Mutating a nanobody against a plasmid stabilization protein

The target is a plasmid stabilization system protein from Cyanophyceae. The site is mostly helical and mixes acidic side chains with aromatic and aliphatic ones.

Target sequence: MAKNIVFTPEAEDDSDQGYFWYESKKIGLGREFLTAVDACLQRISRNPRIYQTIYKDYRRAVVRRFPYSILYEETTTEVIVYAVFNSRQDPDKWRDRLQ

Starting nanobody: QVQLVESGGGSVQAGGSLRLSCAASGVLSGVKFMGWFRQAPGKQREFVAAILPSKGTTYYADSVKGRFTITRDNAKNTMYLQMDSLKPEDTAVYYCNALEFEGLHILESYWGQGTQVTVSS

Here is the predicted structure of the unmutated complex.
């Protein structure tokens, strides 16, 4: 059974900002961005260990088509998403979220 | 179902100001974002501004940043767009928009009827 995905408030803000940034470039592109993020989350939900750890038990997944990554951790009952960040423009954002 | 009713459009000279209102009603529990789009004659509809009602966070297109301000009156379920320093290129039909989400999925996008804004030089 796939694990439940839980976003931190900061990760929710990340996805919202990404949505409107892409929507401001072209109407409809924000939806494509969120679809790509969701597809990445579905892979994580089914197999939380598919992506390598980057520090302790934290893992980084790569979002297809967009230069974004997802920082997450698997717990016994759920997957916690700590960040959805532009890995090309802000490659170190994940470190700030682990403090 | 969400119903959106815009008001406040009109004609103004360049440099002037207008304030648009959008009253929302119906089942609002799933609405995550409210915002404004606009469409000038012969052009594609484009994003103007949005607000996340639960937190008050705002987003603006570059073309309006610093001149337009989106706000929300939580008690009235009404969103406002204060448009200052208006330019002829702001002339368009302005549409109120609400986005209903479940998780990351956009379930529905609701639109008002539109209100005309005309800025003369």
């Amino acid at each position: 059974m796939a694990k439940n995905i839980v976003f931190t408030p900061e990760a929710e803000d990340d996805s919202d900002q990404g949505y409107f940034w892409y929507e401001s470039k072209k109407i409809g592109l924000g939806r494509e961005f969120l679809t790509a993020v969701d597809a990445c989350l579905q892979r994580i939900s089914r197999n939380p260990r598919i992506y390598q750890t980057i520090y302790k038990d934290y893992r980084r997944a790569v979002v297809r088509r967009f230069p974004y990554s997802i920082l997450y951790e698997e717990t016994t009952t759920e997957v916690i998403v700590y960040a959805v960040f532009n890995s090309r423009q802000d490659p170190d954002k994940w470190r700030d979220r682990l403090q | 179902q969400v119903q959106l009713v815009e008001s406040g459009g009109g004609s103004v000279q360049a440099g002037g100001s207008l304030r648009l209102s959008c009253a929302a009603s119906g089942v609002l529990s799933g609405v995550k974002f409210m915002g404004w789009f606009r469409q000038a004659p012969g052009k594609q509809r484009e994003f103007v501004a949005a607000i996340l009602p639960s937190k008050g966070t705002t987003y603006y297109a570059d073309s309006v940043k610093g001149r337009f301000t989106i706000t929300r009156d939580n008690a009235k379920n009404t969103m406002y767009l204060q448009m200052d320093s208006l330019k002829p290129e702001d002339t368009a039909v302005y549409y109120c928009n609400a986005l209903e989400f479940e998780g990351l999925h956009i379930l529905e996008s609701y639109w008002g009827q539109g209100t005309q804004v005309t800025v003369s030089s």

Nothing here is measured in a laboratory: structures and effects on binding alike are computed. Numbering is sequential along each chain, with no antibody scheme, and residues belong to the binder unless labelled as the target's. Each round mutates the parent, the best design so far.

1. What comes of arginine in place of Lys55 (CDR2) and tryptophan in place of Leu104 (CDR3)? Result: Computed binding goes down. Arg55 preserves the salt bridge to target Asp13. Trp104 keeps leucine's contact with target Phe7 but loses target Val37 and Asp38, perhaps because its ring is too bulky.

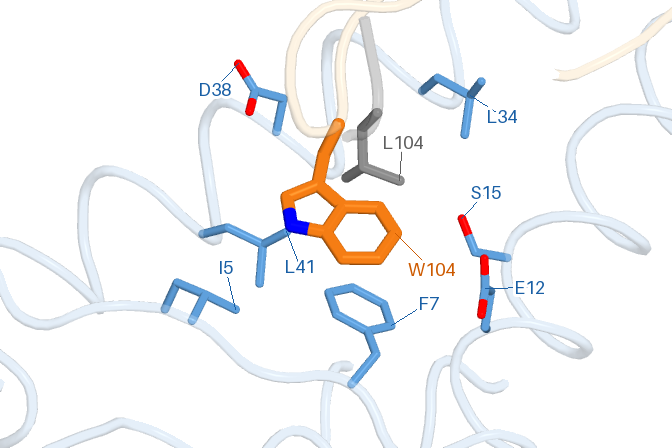
Tryptophan in place of Leu104 near target Phe7 and Asp38, with the old side chain gray, the new orange and target residues blue. The close-ups each come from a single predicted structure, whose polar contacts are dashed; the discussion ignores those that don't recur across predictions.

2. How does the design fare with alanine in place of Tyr59 (CDR2) and asparagine in place of His105 (CDR3)? Result: The modelled interface deteriorates sharply. Tyrosine spans target Asp16, Gln17 and Phe20, while little alanine reaches only the last. Asn105 also gives up histidine's hydrogen bond to target Asp38.

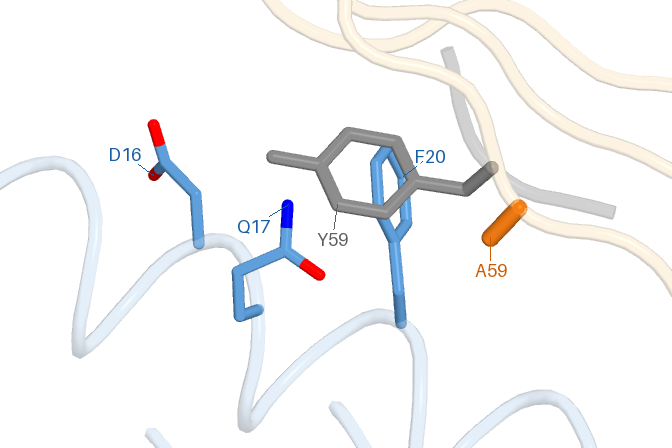
Alanine in place of Tyr59, with target Asp16, Gln17 and Phe20.

3. What about histidine in place of Phe33 (CDR1) and phenylalanine in place of Leu52 (CDR2)? Result: This is a poorer predicted binder. Both new rings lie against target Asp16 and Phe20, and His33 hydrogen-bonds to the aspartate. Leu104 loses target Val37, but the contacts offer no clear explanation.

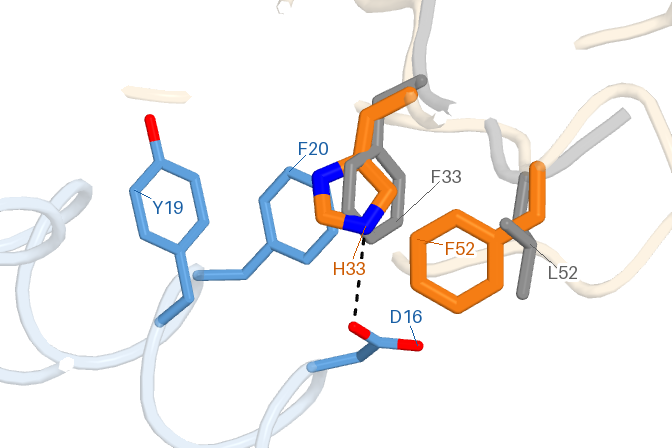
Histidine in place of Phe33 and phenylalanine in place of Leu52, with target Asp16, Tyr19 and Phe20.

4. What follows from phenylalanine in place of Tyr59 and glutamine in place of Ile106 (CDR3)? Result: Computed binding is about level, and the parent stays. Phe59 keeps tyrosine's contacts, suggesting that the ring matters more than the hydroxyl. Gln106 still meets target Arg31 and trades packing against target Tyr19 for a hydrogen bond.

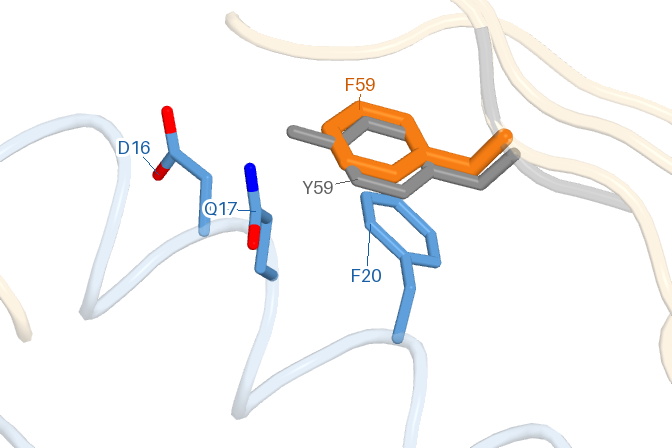
Phenylalanine in place of Tyr59, with target Asp16, Gln17 and Phe20.

5. And lysine in place of Tyr59, with tryptophan in place of Leu99 (CDR3)? Result: The pair is predicted to be very harmful. Lysine, lacking a flat ring, loses target Asp16 and Gln17. Trp99 only grazes target Tyr19, where leucine rests in the parent.

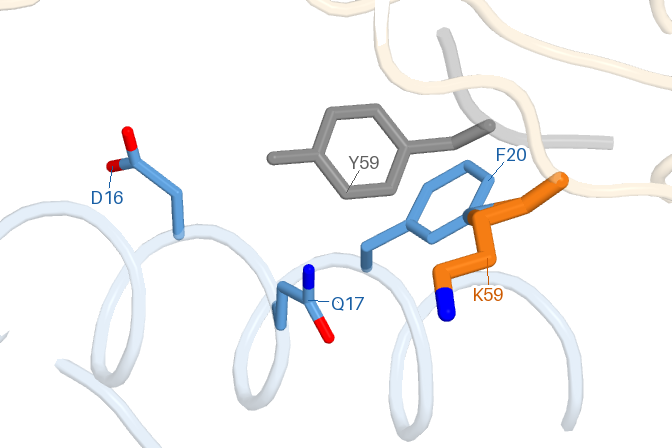
Lysine in place of Tyr59, with target Asp16, Gln17 and Phe20.

6. What happens with valine in place of Lys55 and isoleucine in place of Tyr59? Result: The modelled interface deteriorates. The binder shifts, and the salt bridge to target Asp13 gives way to packing and a backbone hydrogen bond. Of tyrosine's partners, Ile59 retains only target Gln17.

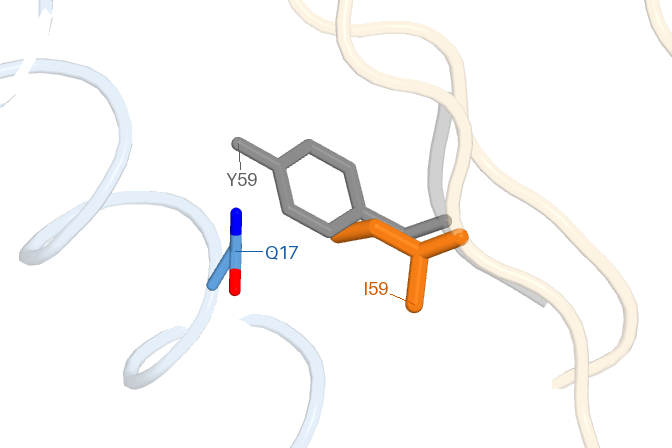
Isoleucine in place of Tyr59 near target Gln17, the old binder overlaid on the new pose.

7. What of arginine in place of Lys32 (CDR1) and asparagine in place of Tyr59? Result: Computed binding falls. Arg32 maintains the salt bridge to target Asp16 and reaches target Glu12, but short Asn59 loses target Asp16 and Gln17, which may outweigh that gain.

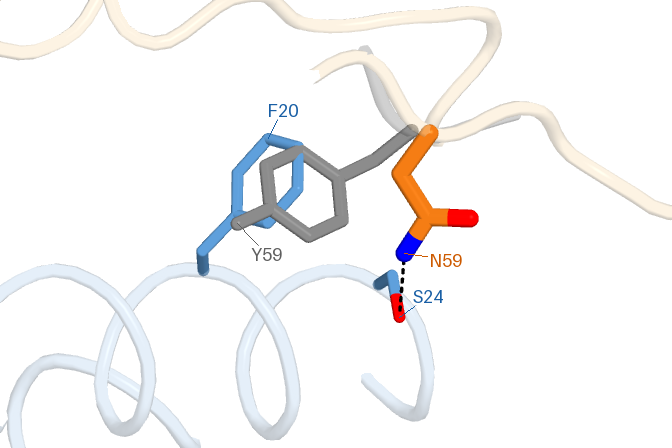
Asparagine in place of Tyr59 near target Phe20 and Ser24, the old binder overlaid on the new pose.

8. What is the effect of glutamate in place of Leu99 and arginine in place of Glu102, both in CDR3? Result: This is a better predicted binder and becomes the parent. Neither new residue holds a lasting contact, and leucine's packing on target Tyr19 disappears. The benefit may be indirect: Phe33 gains target Tyr19, Leu52 gains target Phe20, and framework Phe47 gains target Glu23.

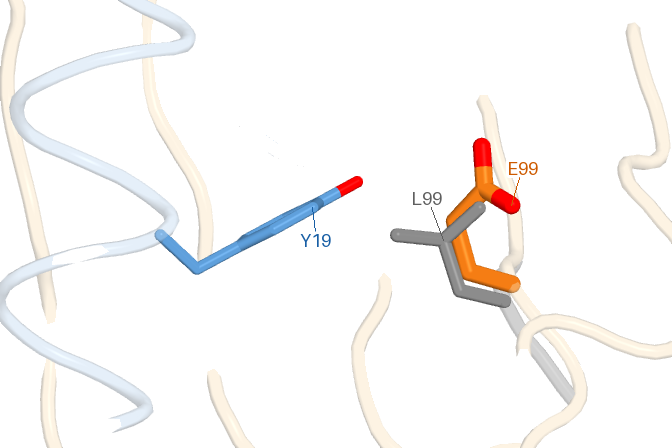
Glutamate in place of Leu99, with target Tyr19.

9. How about tryptophan in place of Phe33 and phenylalanine in place of His105? Result: The mutations are predicted to be harmful together. Trp33 still lies against target Tyr19 and Phe20, and Phe105 meets target Asp38 more fully than the parent's histidine, so the contacts leave the decline unexplained.

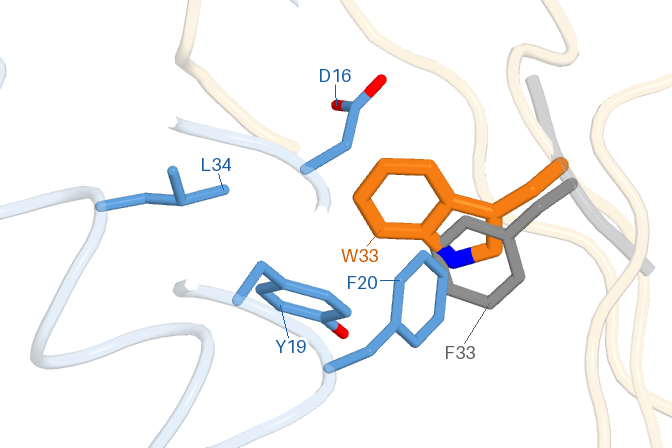
Tryptophan in place of Phe33, with target Asp16, Tyr19 and Phe20.

10. What do proline in place of Leu104 and leucine in place of Ile106 do? Result: Computed binding drops steeply. Pro104 touches target Phe7 instead of target Val37 and Asp38, and its rigid backbone may distort CDR3. Leu106 keeps isoleucine's partners, target Tyr19 and Arg31.

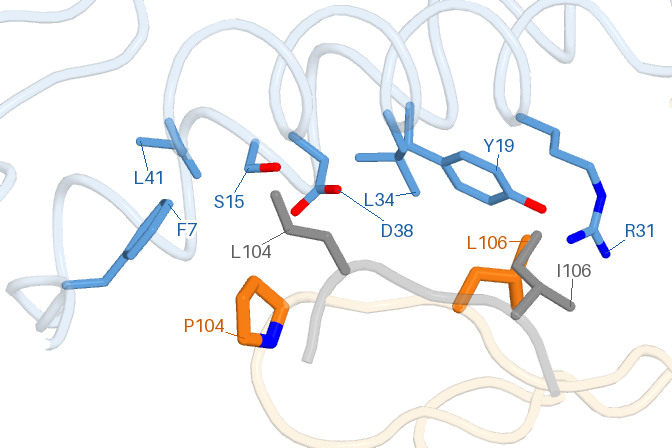
Proline in place of Leu104 and leucine in place of Ile106, with target Phe7, Tyr19, Arg31 and Asp38.

11. And leucine in place of Phe33, with isoleucine in place of Leu104? Result: The variant is a much poorer predicted binder. Ile104 adds target Phe7 and Leu41, but Leu33 loses the ring's hold on target Tyr19 and Phe20. That missing aromatic packing is the likelier cause.

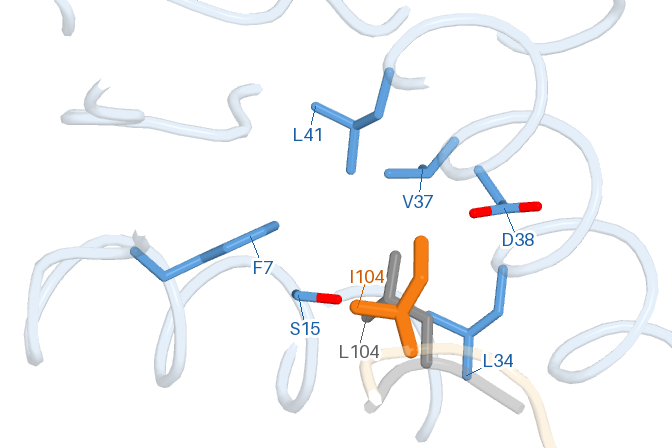
Isoleucine in place of Leu104, with target Phe7, Val37, Asp38 and Leu41.

12. What comes of phenylalanine in place of Tyr59 and alanine in place of Ser109 (CDR3)? Result: The modelled interface deteriorates. Phe59 again keeps tyrosine's partners, while Ala109 loses a glancing contact with target Arg31 and Phe47 loses target Glu23. Round 4 casts suspicion on alanine, although its parent differs.

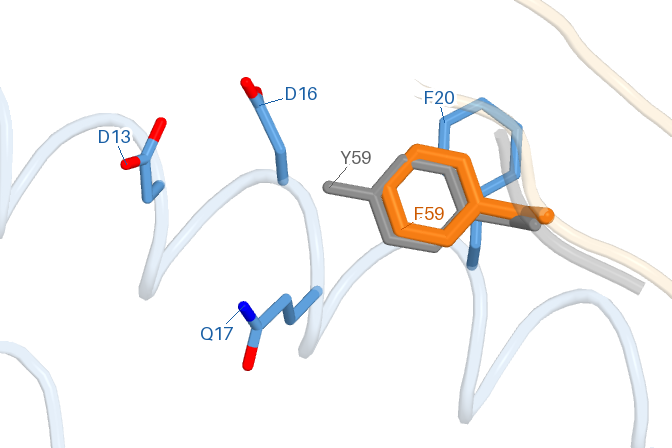
Phenylalanine in place of Tyr59, with target Asp13, Asp16, Gln17 and Phe20.

13. What happens with leucine in place of Pro53 (CDR2) and isoleucine in place of His105? Result: Computed binding goes up, and both mutations join the parent. Ile105 settles against target Asp38, which histidine only brushes. Position 53 has no stable target contact before or after, so any contribution may come through loop shape.

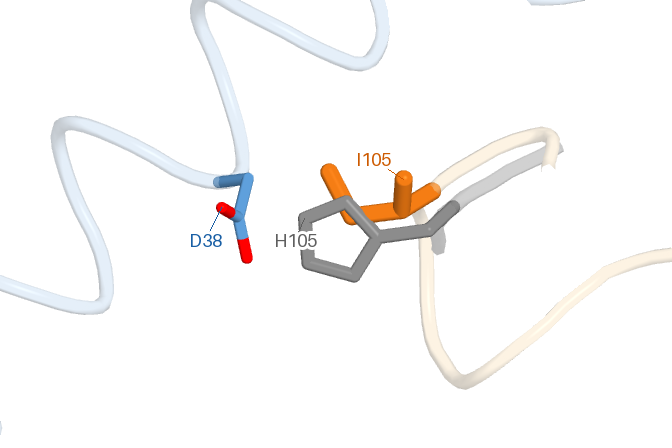
Isoleucine in place of His105, with target Asp38.

14. What about isoleucine in place of Phe33 and aspartate in place of Ile106? Result: This combination is predicted to be very harmful. Ile33 loses target Asp16. Asp106 forfeits the packing on target Tyr19 and Arg31 and a backbone hydrogen bond to the latter, suggesting that a short, charged group cannot replace isoleucine's nonpolar surface.

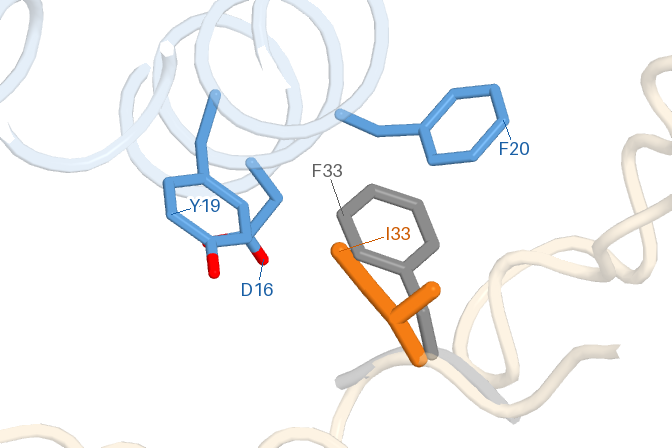
Isoleucine in place of Phe33 near target Asp16, Tyr19 and Phe20, the old binder overlaid on the new pose.

15. How does the design fare with tryptophan in place of Tyr59 and glutamate in place of Ile106? Result: The modelled interface deteriorates greatly. Trp59 loses target Asp16. Glu106, like aspartate, fails to engage the target, despite the opposite charge on target Arg31.

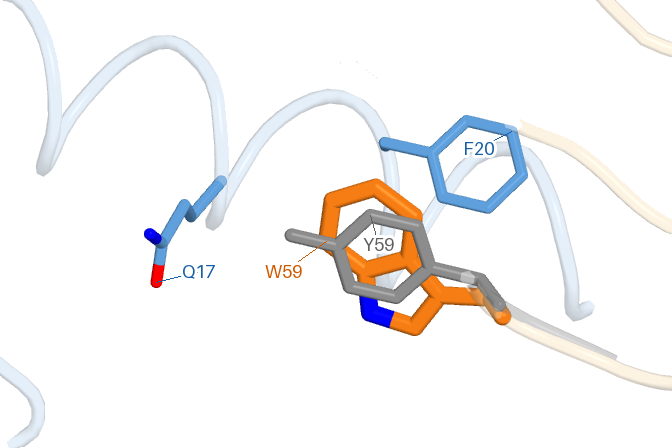
Tryptophan in place of Tyr59 near target Gln17 and Phe20, the old binder overlaid on the new pose.

16. What follows from serine in place of Tyr59 and threonine in place of Ser109? Result: Computed binding falls a long way. Thr109 skims target Arg31 just as serine does. Small Ser59 retains only target Phe20, and framework Phe37 and Arg45 both lose target Ile27.

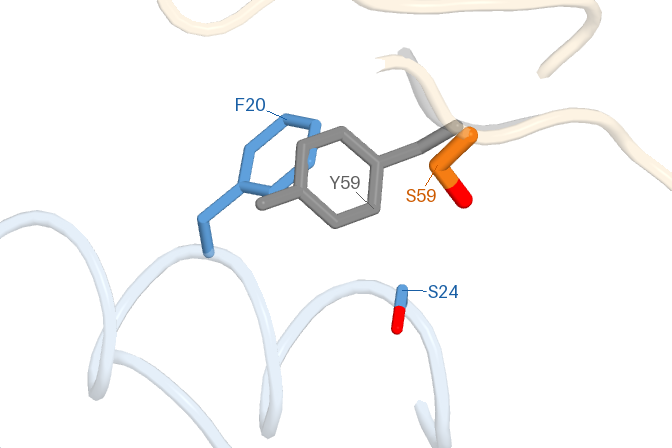
Serine in place of Tyr59 near target Phe20 and Ser24, the old binder overlaid on the new pose.

17. And tyrosine in place of Phe33, with serine in place of Tyr59? Result: This is a far poorer predicted binder. Tyr33 keeps the ring's contacts and adds a hydrogen bond to target Asp16, but Ser59 again loses target Asp16 and Gln17, making it the probable liability.

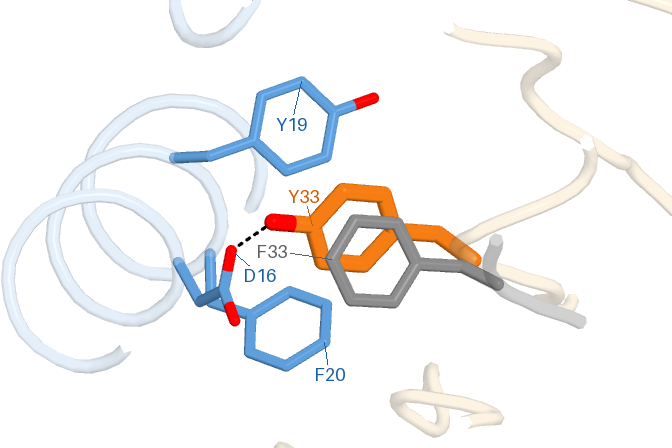
Tyrosine in place of Phe33, with target Asp16, Tyr19 and Phe20.

18. What is the effect of arginine in place of Leu52 and tyrosine in place of Glu108 (CDR3)? Result: The pair is predicted to be harmless but no help, so the parent stays. Arg52 forms salt bridges with target Glu12 and Asp16, where leucine hardly makes contact, while position 108 remains unengaged. The cost of stripping water from the charges may cancel the gain.

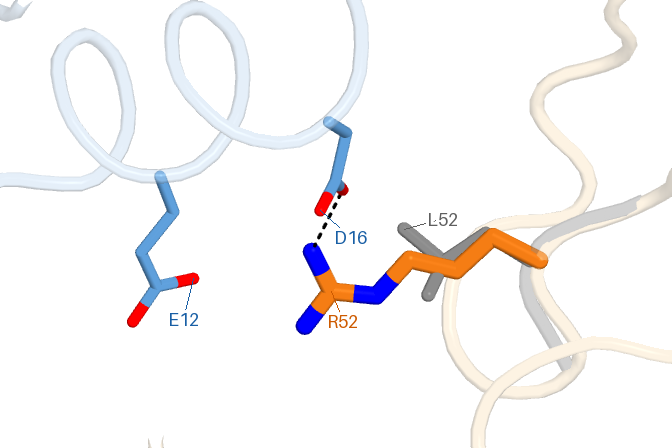
Arginine in place of Leu52, with target Glu12 and Asp16.

19. What of glutamine in place of Tyr59 and tryptophan in place of Phe101 (CDR3)? Result: The modelled interface deteriorates severely. Trp101 keeps phenylalanine's partners, target Tyr19 and Leu34. Gln59, however, holds only target Phe20, and the binder shifts, plausibly for want of the tyrosine ring.

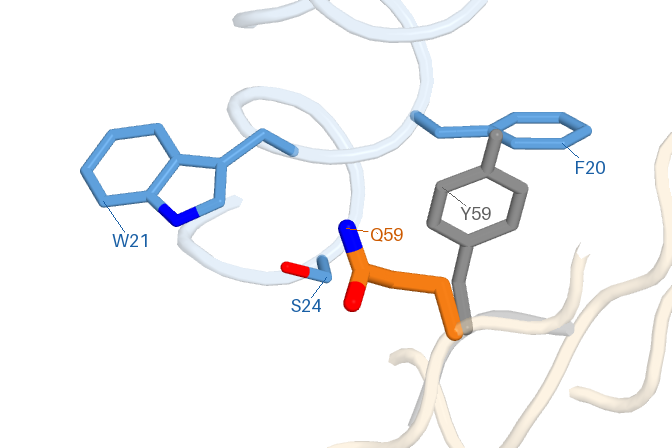
Glutamine in place of Tyr59 near target Phe20, Trp21 and Ser24, the old binder overlaid on the new pose.

The best design comes from round 13 and carries Leu53, Glu99, Arg102 and Ile105. It is a far better predicted binder than the starting nanobody, with a confidently modelled interface.

Final sequence: QVQLVESGGGSVQAGGSLRLSCAASGVLSGVKFMGWFRQAPGKQREFVAAILLSKGTTYYADSVKGRFTITRDNAKNTMYLQMDSLKPEDTAVYYCNAEEFRGLIILESYWGQGTQVTVSS

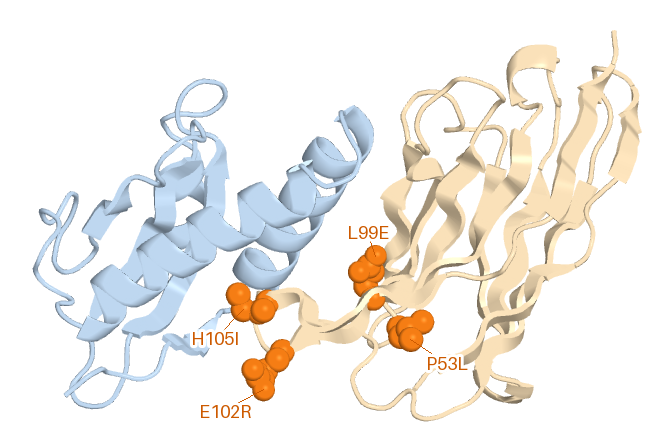
The final complex, with the target pale blue, the binder pale orange and the mutated side chains as orange spheres.

What does this target want from a binder? The predictions favor aromatic rings at binder positions 33 and 59, which together cover target Asp16, Gln17, Tyr19 and Phe20. They also favor a nonpolar CDR3 face: Phe101 on target Tyr19 and Leu34, Leu104 on target Val37 and Asp38, Ile105 on that same aspartate, and Ile106 on target Tyr19 and Arg31, though glutamine appears tolerable at 106. Lys32 and Lys55 pair with target Asp16 and Asp13 respectively, while framework Phe37, Arg45 and Phe47 cover the stretch from target Phe20 to Ile27. Positions without steady contacts, such as 53, 99 and 102, may help indirectly.

Because the mutations come in pairs, individual effects remain inferences. With that caution, the predictions favor avoiding non-aromatic residues at 33 and 59, acids at 106, and proline or tryptophan at 104. They also favor preserving the existing packing over simply adding hydrogen bonds or salt bridges.